Q: The target is Activator of Hsp90 ATPase homologue 1/2-like C-terminal domain-containing protein, from the Terrabacteria group: MTINAPVQDVWTTMLNEATYREWTSVFGESSYEGDWNQGSEIRFLGHDGDGSVAGMIATVEENRPNELISLRYTGQVVNGEDDTTSEAAKAFMGSHEKYAFSEFQGATTVDVELDSEDEFVAMFDDAWPPALEKLKEIVETRN

The starting nanobody, numbered sequentially along its chain, is: DVQLQASGGGSVQAGGSLRLSCVASQNVSDFNFMGWYRQVPGSQRERVALIRKTKIDYAGSVEGRFTISRDNAKNSIYLQMNNLKPEDSAVYYCRAFRYASYWGQGTQVTVSS

Computed backbone of the complex, before any changes:
């Protein structure tokens, strides 16, 4: 995905909590708790149909500003509690999600990769293209 | 919390048919995907069929013989299994994903030669 904006604007818009909610809305109700600092835990949370908190837990494995974010998934949240032991959690634990950024002549290329053996890839294939189109819209119209 | 209840397993001769059902405790249209997986002892669970909001995928070994479907009114997905073979014998599991991943209890399918 190529976005007609400097990489710093793309990076900031992608990771800022308020705009993160906007462009990730294609995944449903989506927010994060934590931060993007390397080594930090970050949680991607929403609410199931009964109102209970559910989501995914990751560690920020690498943060190279304006170049790369790499996440390693470490578990999930079910009914507000951490789950690192069930077959459901183990199926995607250790998967990596990466956001790569490069700039050329004032335009930024964003590449999103998921390295997983789990069917979590199916959601990736369906949701990431429209999510990145939304990110592009936000960045290009608010400059 | 999401609960999934799988049923419909049983014993059948090769060439026969079975229909599996999975009832969800929440609206099945809200999940990013649901699917059927199967497992034989000593192996990892293998994807059989996946139903997404706009797309259906099958494992190559079952394509043309198995059909996944969704019934929103009954909060259910189904797996129609036709022309069953002995190698289809396994415990079959229902799965759903929205914000987290959920598995149902397995239902045994046994196909005799």
């Amino acid at each position: 995905m190529t976005i007609n904006a400097p990489v710093q604007d793309v990076w900031t818009t992608m990771l800022n909590e308020a705009t993160y909610r906007e462009w990730t809305s294609v995944f449903g109700e989506s927010s994060y708790e934590g931060d993007w600092n390397q080594g930090s835990e970050i949680r991607f949370l929403g609410h199931d149909g009964d109102g209970s908190v559910a989501g995914m837990i990751a560690t920020v494995e690498e943060n190279r500003p304006n170049e790369l974010i790499s996440l390693r998934y470490t578990g999930q949240v079910v009914n507000g509690e951490d789950d690192t032991t069930s077959e459901a959690a183990k199926a995607f634990m250790g998967s990596h999600e990466k956001y790569a950024f490069s700039e050329f002549q004032g335009a930024t290329t964003v590449d999103v990769e998921l390295d997983s053996e789990d069917e979590f890839v199916a959601m990736f294939d369906d949701a990431w293209p429209p999510a990145l189109e939304k990110l592009k819209e936000i960045v290009e119209t608010r400059n | 919390d999401v609960q999934l209840q799988a049923s419909g397993g049983g014993s059948v001769q090769a060439g026969g048919s079975l229909r599996l059902s999975c009832v969800a405790s929440q609206n099945v249209s809200d999940f990013n995907f649901m699917g059927w997986y199967r497992q034989v002892p000593g192996s990892q669970r293998e994807r059989v069929a996946l139903i997404r909001k706009t797309k259906i995928d099958y494992a190559g070994s079952v394509e043309g013989r198995f059909t996944i479907s969704r019934d929103n009114a009954k909060n259910s997905i189904y797996l129609q299994m036709n022309n069953l073979k002995p190698e289809d014998s396994a415990v079959y599991y229902c799965r759903a994903f929205r914000y987290a991943s959920y598995w149902g209890q397995g239902t045994q399918v046994t196909v005799s030669s």

A: All structures and outcomes here are computed predictions, plausible but not confirmed by measurement.

Q: What does Phe33Tyr do in the binder's CDR1?

A: Phe33 rests against the target's Glu119. The variant ranks about the same, so the starting design remains the reference, the best so far. Tyr33 keeps that contact and adds target Met123, but binder Asn32 loses Met123, so the changes may cancel.

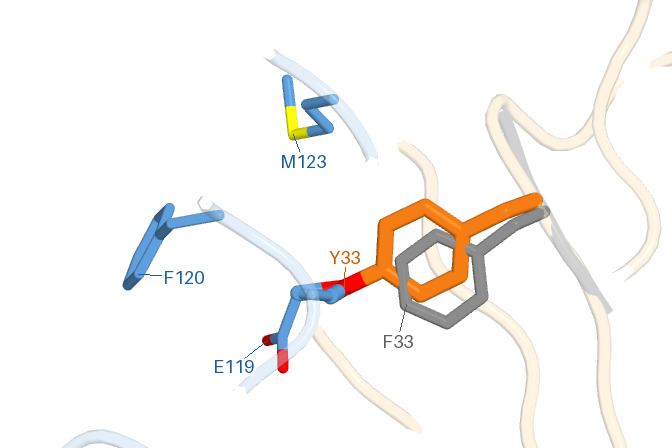
Phe33Tyr, with the old side chain gray, the new one orange, and target Glu119, Phe120 and Met123 blue. In every panel, a dashed line is a polar contact in that particular model; the description keeps to bonds found in a majority of the models.

Q: What about Tyr99Leu/Ser101Lys/Tyr102Gln in CDR3?

A: Tyr99 touches target Glu29, Gly46, His47 and Ala54, Ser101's backbone hydrogen-bonds to Gln76, and Tyr102 meets Asp48 and Val78. This trial ranks far lower. No reliable binding pose emerges; losing two aromatic rings may be responsible, but no substitution is isolated.

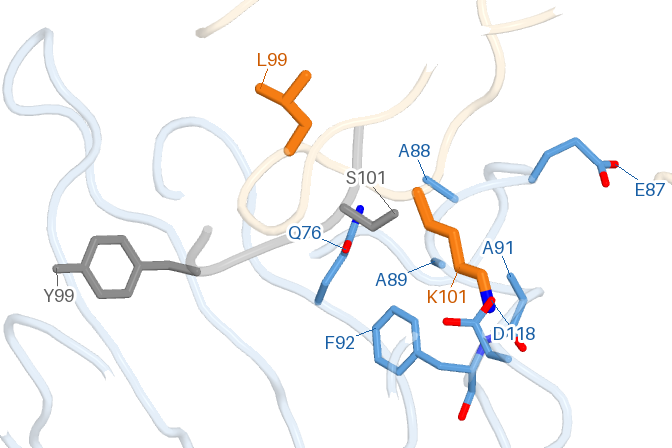
Tyr99Leu and Ser101Lys overlaid on the earlier pose, near target Gln76, Ala88 and Phe92.

Q: And Arg95Lys, also in CDR3?

A: Arg95 forms a salt bridge with target Asp118. Lysine ranks higher and joins the reference. It pairs with Glu119 instead, while binder Phe33 gains target Phe120, suggesting a better-placed positive charge on this acidic helix.

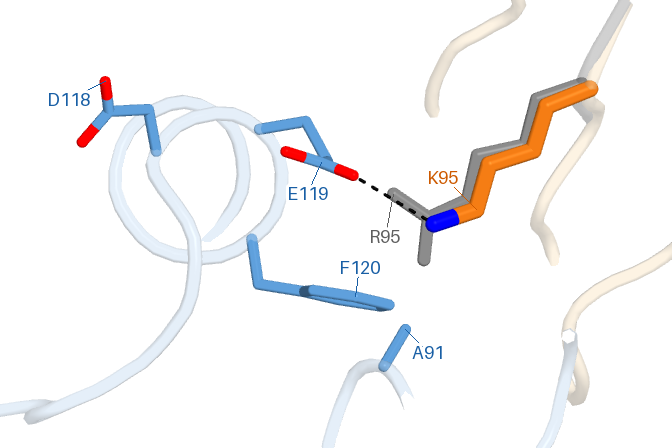
Arg95Lys beside target Asp118, Glu119 and Phe120.

Q: How does Ser101Val fare?

A: In the reference, Ser101 touches target Ala88 and bonds to Gln76 through its backbone. The variant ranks higher and is carried forward. Valine keeps both contacts and reaches target Phe120, probably burying more nonpolar surface than serine can.

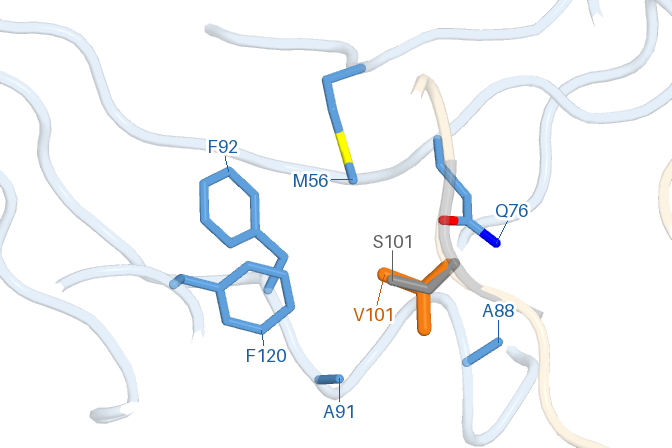
Ser101Val among target Gln76, Ala88 and Phe120.

Q: What happens with Phe33Tyr/Leu50Tyr/Phe97Trp?

A: Phe33 now touches target Glu119, Phe120 and Met123; CDR2's Leu50 touches Glu119; and CDR3's Phe97 lies against Met56, Phe120 and Met123. The combination ranks lower. Tyr33 retains only Met123, Tyr50 has no lasting contact, and Trp97 trades Phe120 for Phe124. The larger side chains may fit this helix poorly, though their effects cannot be separated here.

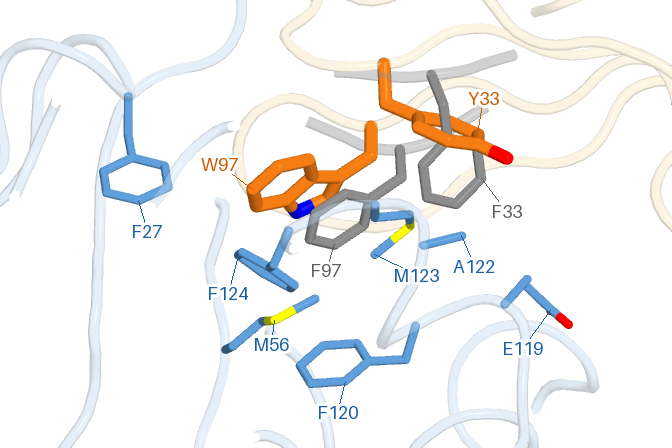
Phe97Trp and Phe33Tyr with target Met56, Phe120, Met123 and Phe124.

Q: And Lys95Arg/Tyr99Trp/Val101Asp?

A: Lys95 pairs with target Glu119, Tyr99 bonds to Glu29's backbone and covers the nearby strands, and Val101 touches Ala88 and Phe120. The ranking is essentially unchanged, and the reference stays. Arg95 bridges target Glu117 and Glu119, while Trp99 spreads onto Phe27, Gly28 and Ser30 and bonds to His47's backbone. Asp101 loses Phe120, possibly offsetting those gains.

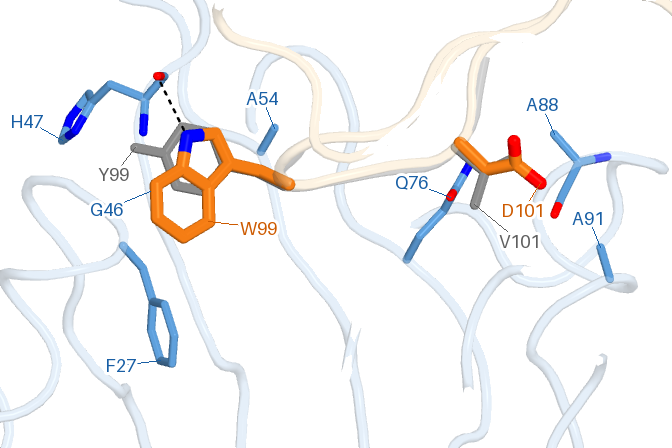
Tyr99Trp and Val101Asp with target Phe27, His47, Gln76 and Ala88.

Q: What comes of Asn32Asp/Phe97Ser/Ala100Arg?

A: CDR1's Asn32 touches target Met123, Phe97 sits in the Met56, Phe120 and Met123 patch, and CDR3's Ala100 meets Gln76. The design ranks far lower and cannot be placed confidently on the target. The lost ring, the bulky arginine or the added negative charge could each contribute.

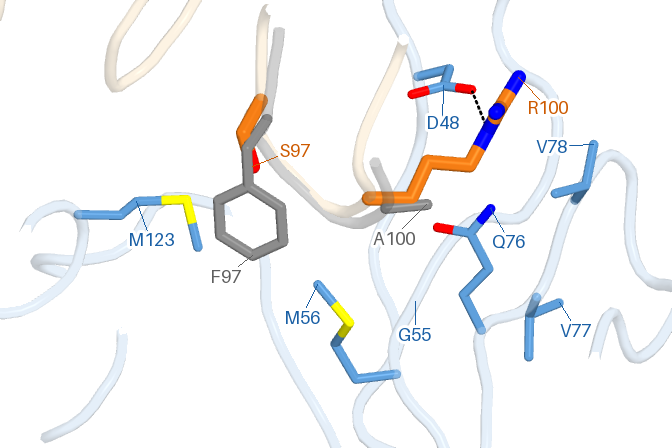
Ala100Arg and Phe97Ser near target Met56, Gln76 and Met123.

Q: What does Phe33Tyr alone do on the current reference?

A: Here Phe33 contacts target Glu119, Phe120 and Met123. Tyrosine ranks lower. It shifts to Ala122 and Met123, and binder Arg47 and Leu50 lose their hold on Glu119. The hydroxyl may disturb a snug fit against Phe120 that the starting design lacks, which would explain why it is tolerated there.

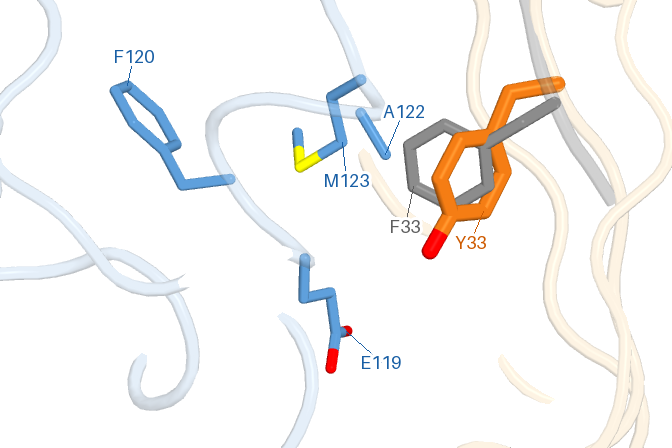
Phe33Tyr beside target Glu119, Phe120, Ala122 and Met123.

Q: How about Ala100Ile?

A: Ala100 leans on target Gln76. This substitution ranks far lower. Isoleucine adds target Ala54, Gly55 and Val78, but binder Tyr102 loses Val78, Asp1 loses Asp48, and Gln26 no longer rests on Gly49. Its branched bulk likely pushes neighbors out of place.

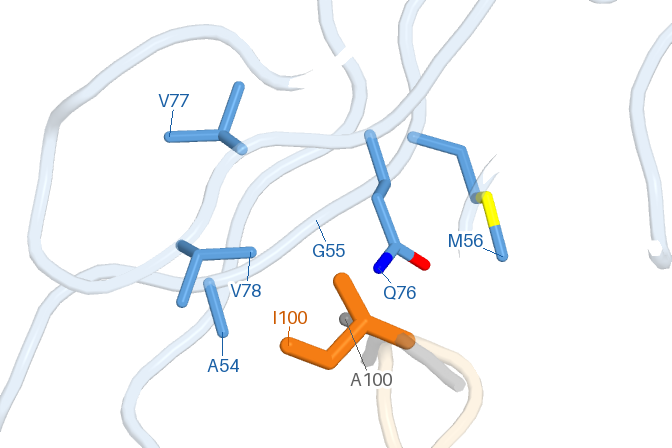
Ala100Ile among target Ala54, Gly55, Gln76 and Val78.

Q: And Arg98Phe in CDR3?

A: Arg98 has no consistent partner on the target. The variant ranks about level with the reference and is not kept. Phe98 touches target Asp48, but a nonpolar ring probably gains little beside a carboxylate.

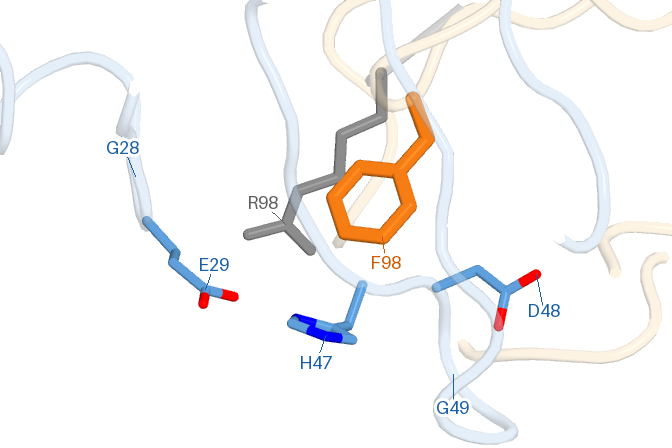
Arg98Phe near target Glu29, His47 and Asp48.

Q: What does Phe33Asn/Phe97Ile/Tyr102His do?

A: Both phenylalanines contact target Phe120 and Met123, while Tyr102 hydrogen-bonds to Asp48 and touches Val78. The result ranks far lower. Without a dependable pose, contacts cannot explain it, though shrinking these aromatic side chains together plausibly removes too much packing.

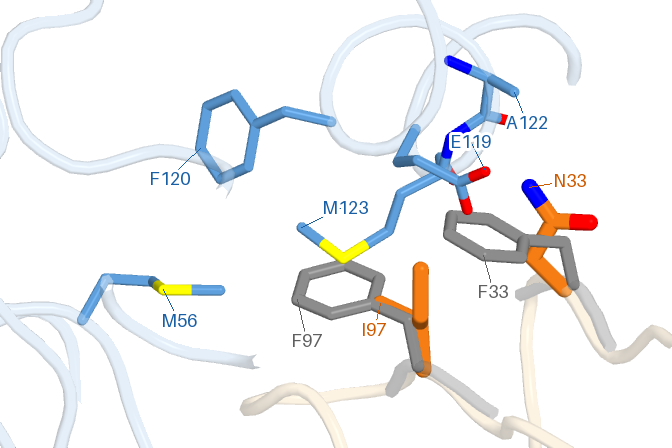
Phe33Asn and Phe97Ile with target Met56, Phe120 and Met123.

Q: What about Tyr102Val?

A: Tyr102 spans target Asp48 and Val78. With valine, the design ranks lower. Val102 makes no sustained contact, and binder Asp1 loses its bond to Asp48 and sits near the like-charged target Asp50. Tyrosine's reach and hydroxyl seem to steady this edge of the interface.

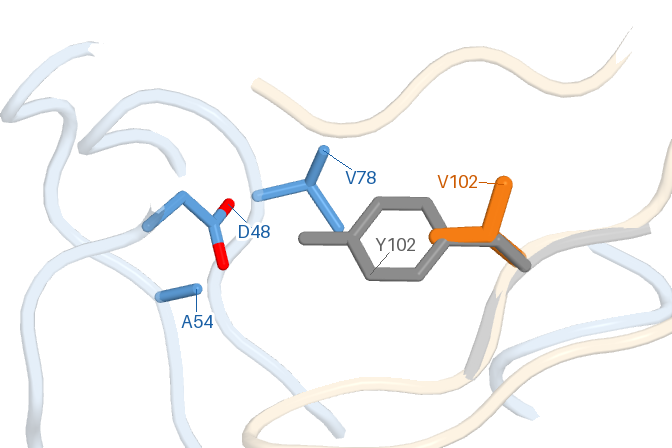
Tyr102Val beside target Asp48, Ala54 and Val78.

Q: And Tyr99Ile?

A: Tyr99 bonds to the backbone of target Glu29 and lies over Gly46, His47 and Ala54. The ranking hardly moves, so tyrosine stays. Isoleucine settles against target Leu45, Ala54 and Gly55, and this nonpolar packing may compensate for the lost hydrogen bond.

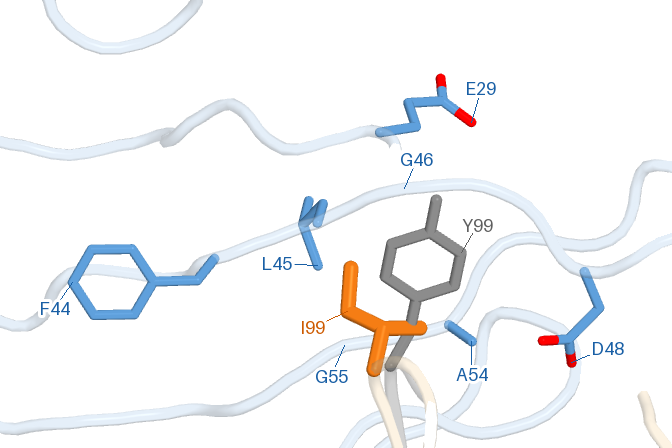
Tyr99Ile among target Glu29, Leu45, Ala54 and Gly55.

Q: How does Arg52Lys in CDR2 fare?

A: Arg52 touches target Ala122 and forms a salt bridge with Asp126. The lysine version ranks lower. Its salt bridge moves to Asp125, and although new hydrogen bonds appear, binder Asn32 loses target Met123 and Phe33 loses Glu119. Arginine's broader charged group may hold the binder in better register along the helix.

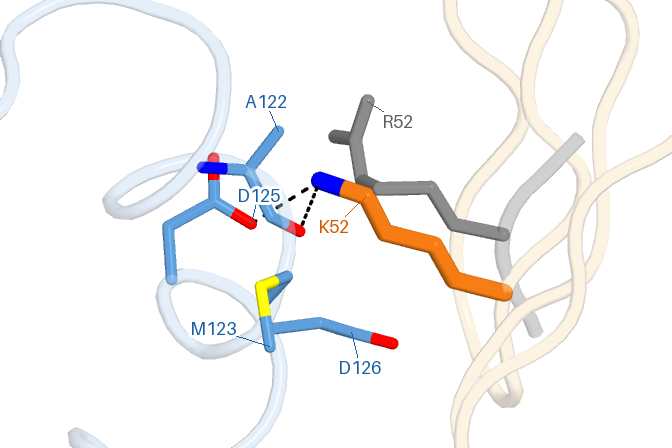
Arg52Lys with target Ala122, Asp125 and Asp126.

Q: What happens with Asp57Glu/Lys95Arg/Tyr99Trp?

A: CDR2's Asp57 has no stable target contact, Lys95 pairs with target Glu119, and Tyr99 meets Glu29, Gly46, His47 and Ala54. This trial ranks higher and becomes the reference. Arg95 bridges target Glu117 and Glu119 and touches Phe120. Trp99 keeps the strand contacts, covers Phe27 through Ser30 and bonds to His47's backbone, while binder Arg98 bonds to Phe27's backbone.

Glu57 makes no lasting contact either, so the gain probably comes from positions 95 and 99, although neither substitution is isolated. The same pair gives no gain alongside Asp101, hinting that Val101 matters.

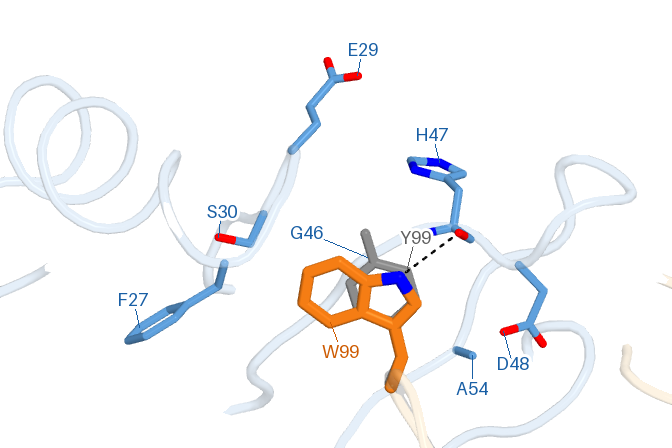
Tyr99Trp against target Phe27, Glu29, Ser30, His47 and Ala54.

Q: Which design is best overall?

A: The latest reference, which ranks far higher than the start. It carries Asp57Glu/Tyr99Trp/Ser101Val, with position 95 back to arginine, and its interface is predicted with confidence.

Its sequence is: DVQLQASGGGSVQAGGSLRLSCVASQNVSDFNFMGWYRQVPGSQRERVALIRKTKIEYAGSVEGRFTISRDNAKNSIYLQMNNLKPEDSAVYYCRAFRWAVYWGQGTQVTVSS

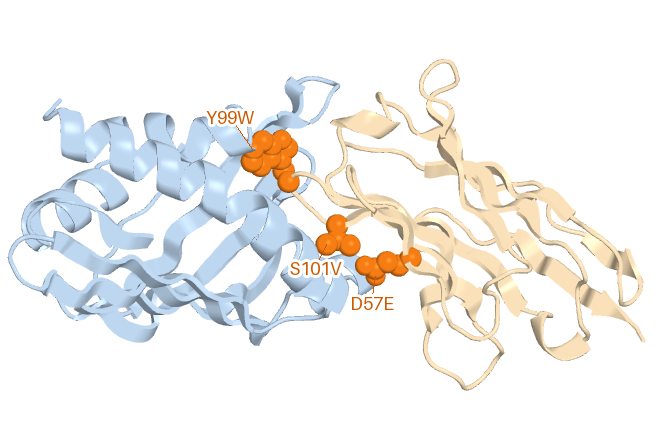
The final complex, with the target pale blue, the binder pale orange and side chains that differ from the start as orange spheres.

Q: What does this target want from a binder?

A: The predictions favor nonpolar packing around target Met56, Phe120 and Met123, supplied by binder Phe33, Phe97 and Val101. Nearby acids call for well-placed positive charges: binder Arg52 for Asp126, and a lysine or arginine at 95 that reaches Glu119.

Along the target's strands, the predictions favor a small residue at binder position 100, tyrosine at 102 and a sizable hydrophobic side chain at 99, where tyrosine and isoleucine both serve and the best design has tryptophan. They argue against bulk at 100, a short side chain at 102, tyrosine at 33 once that ring reaches Phe120, and removing several interface aromatics together. A new contact is unlikely to help if it displaces those of its neighbors.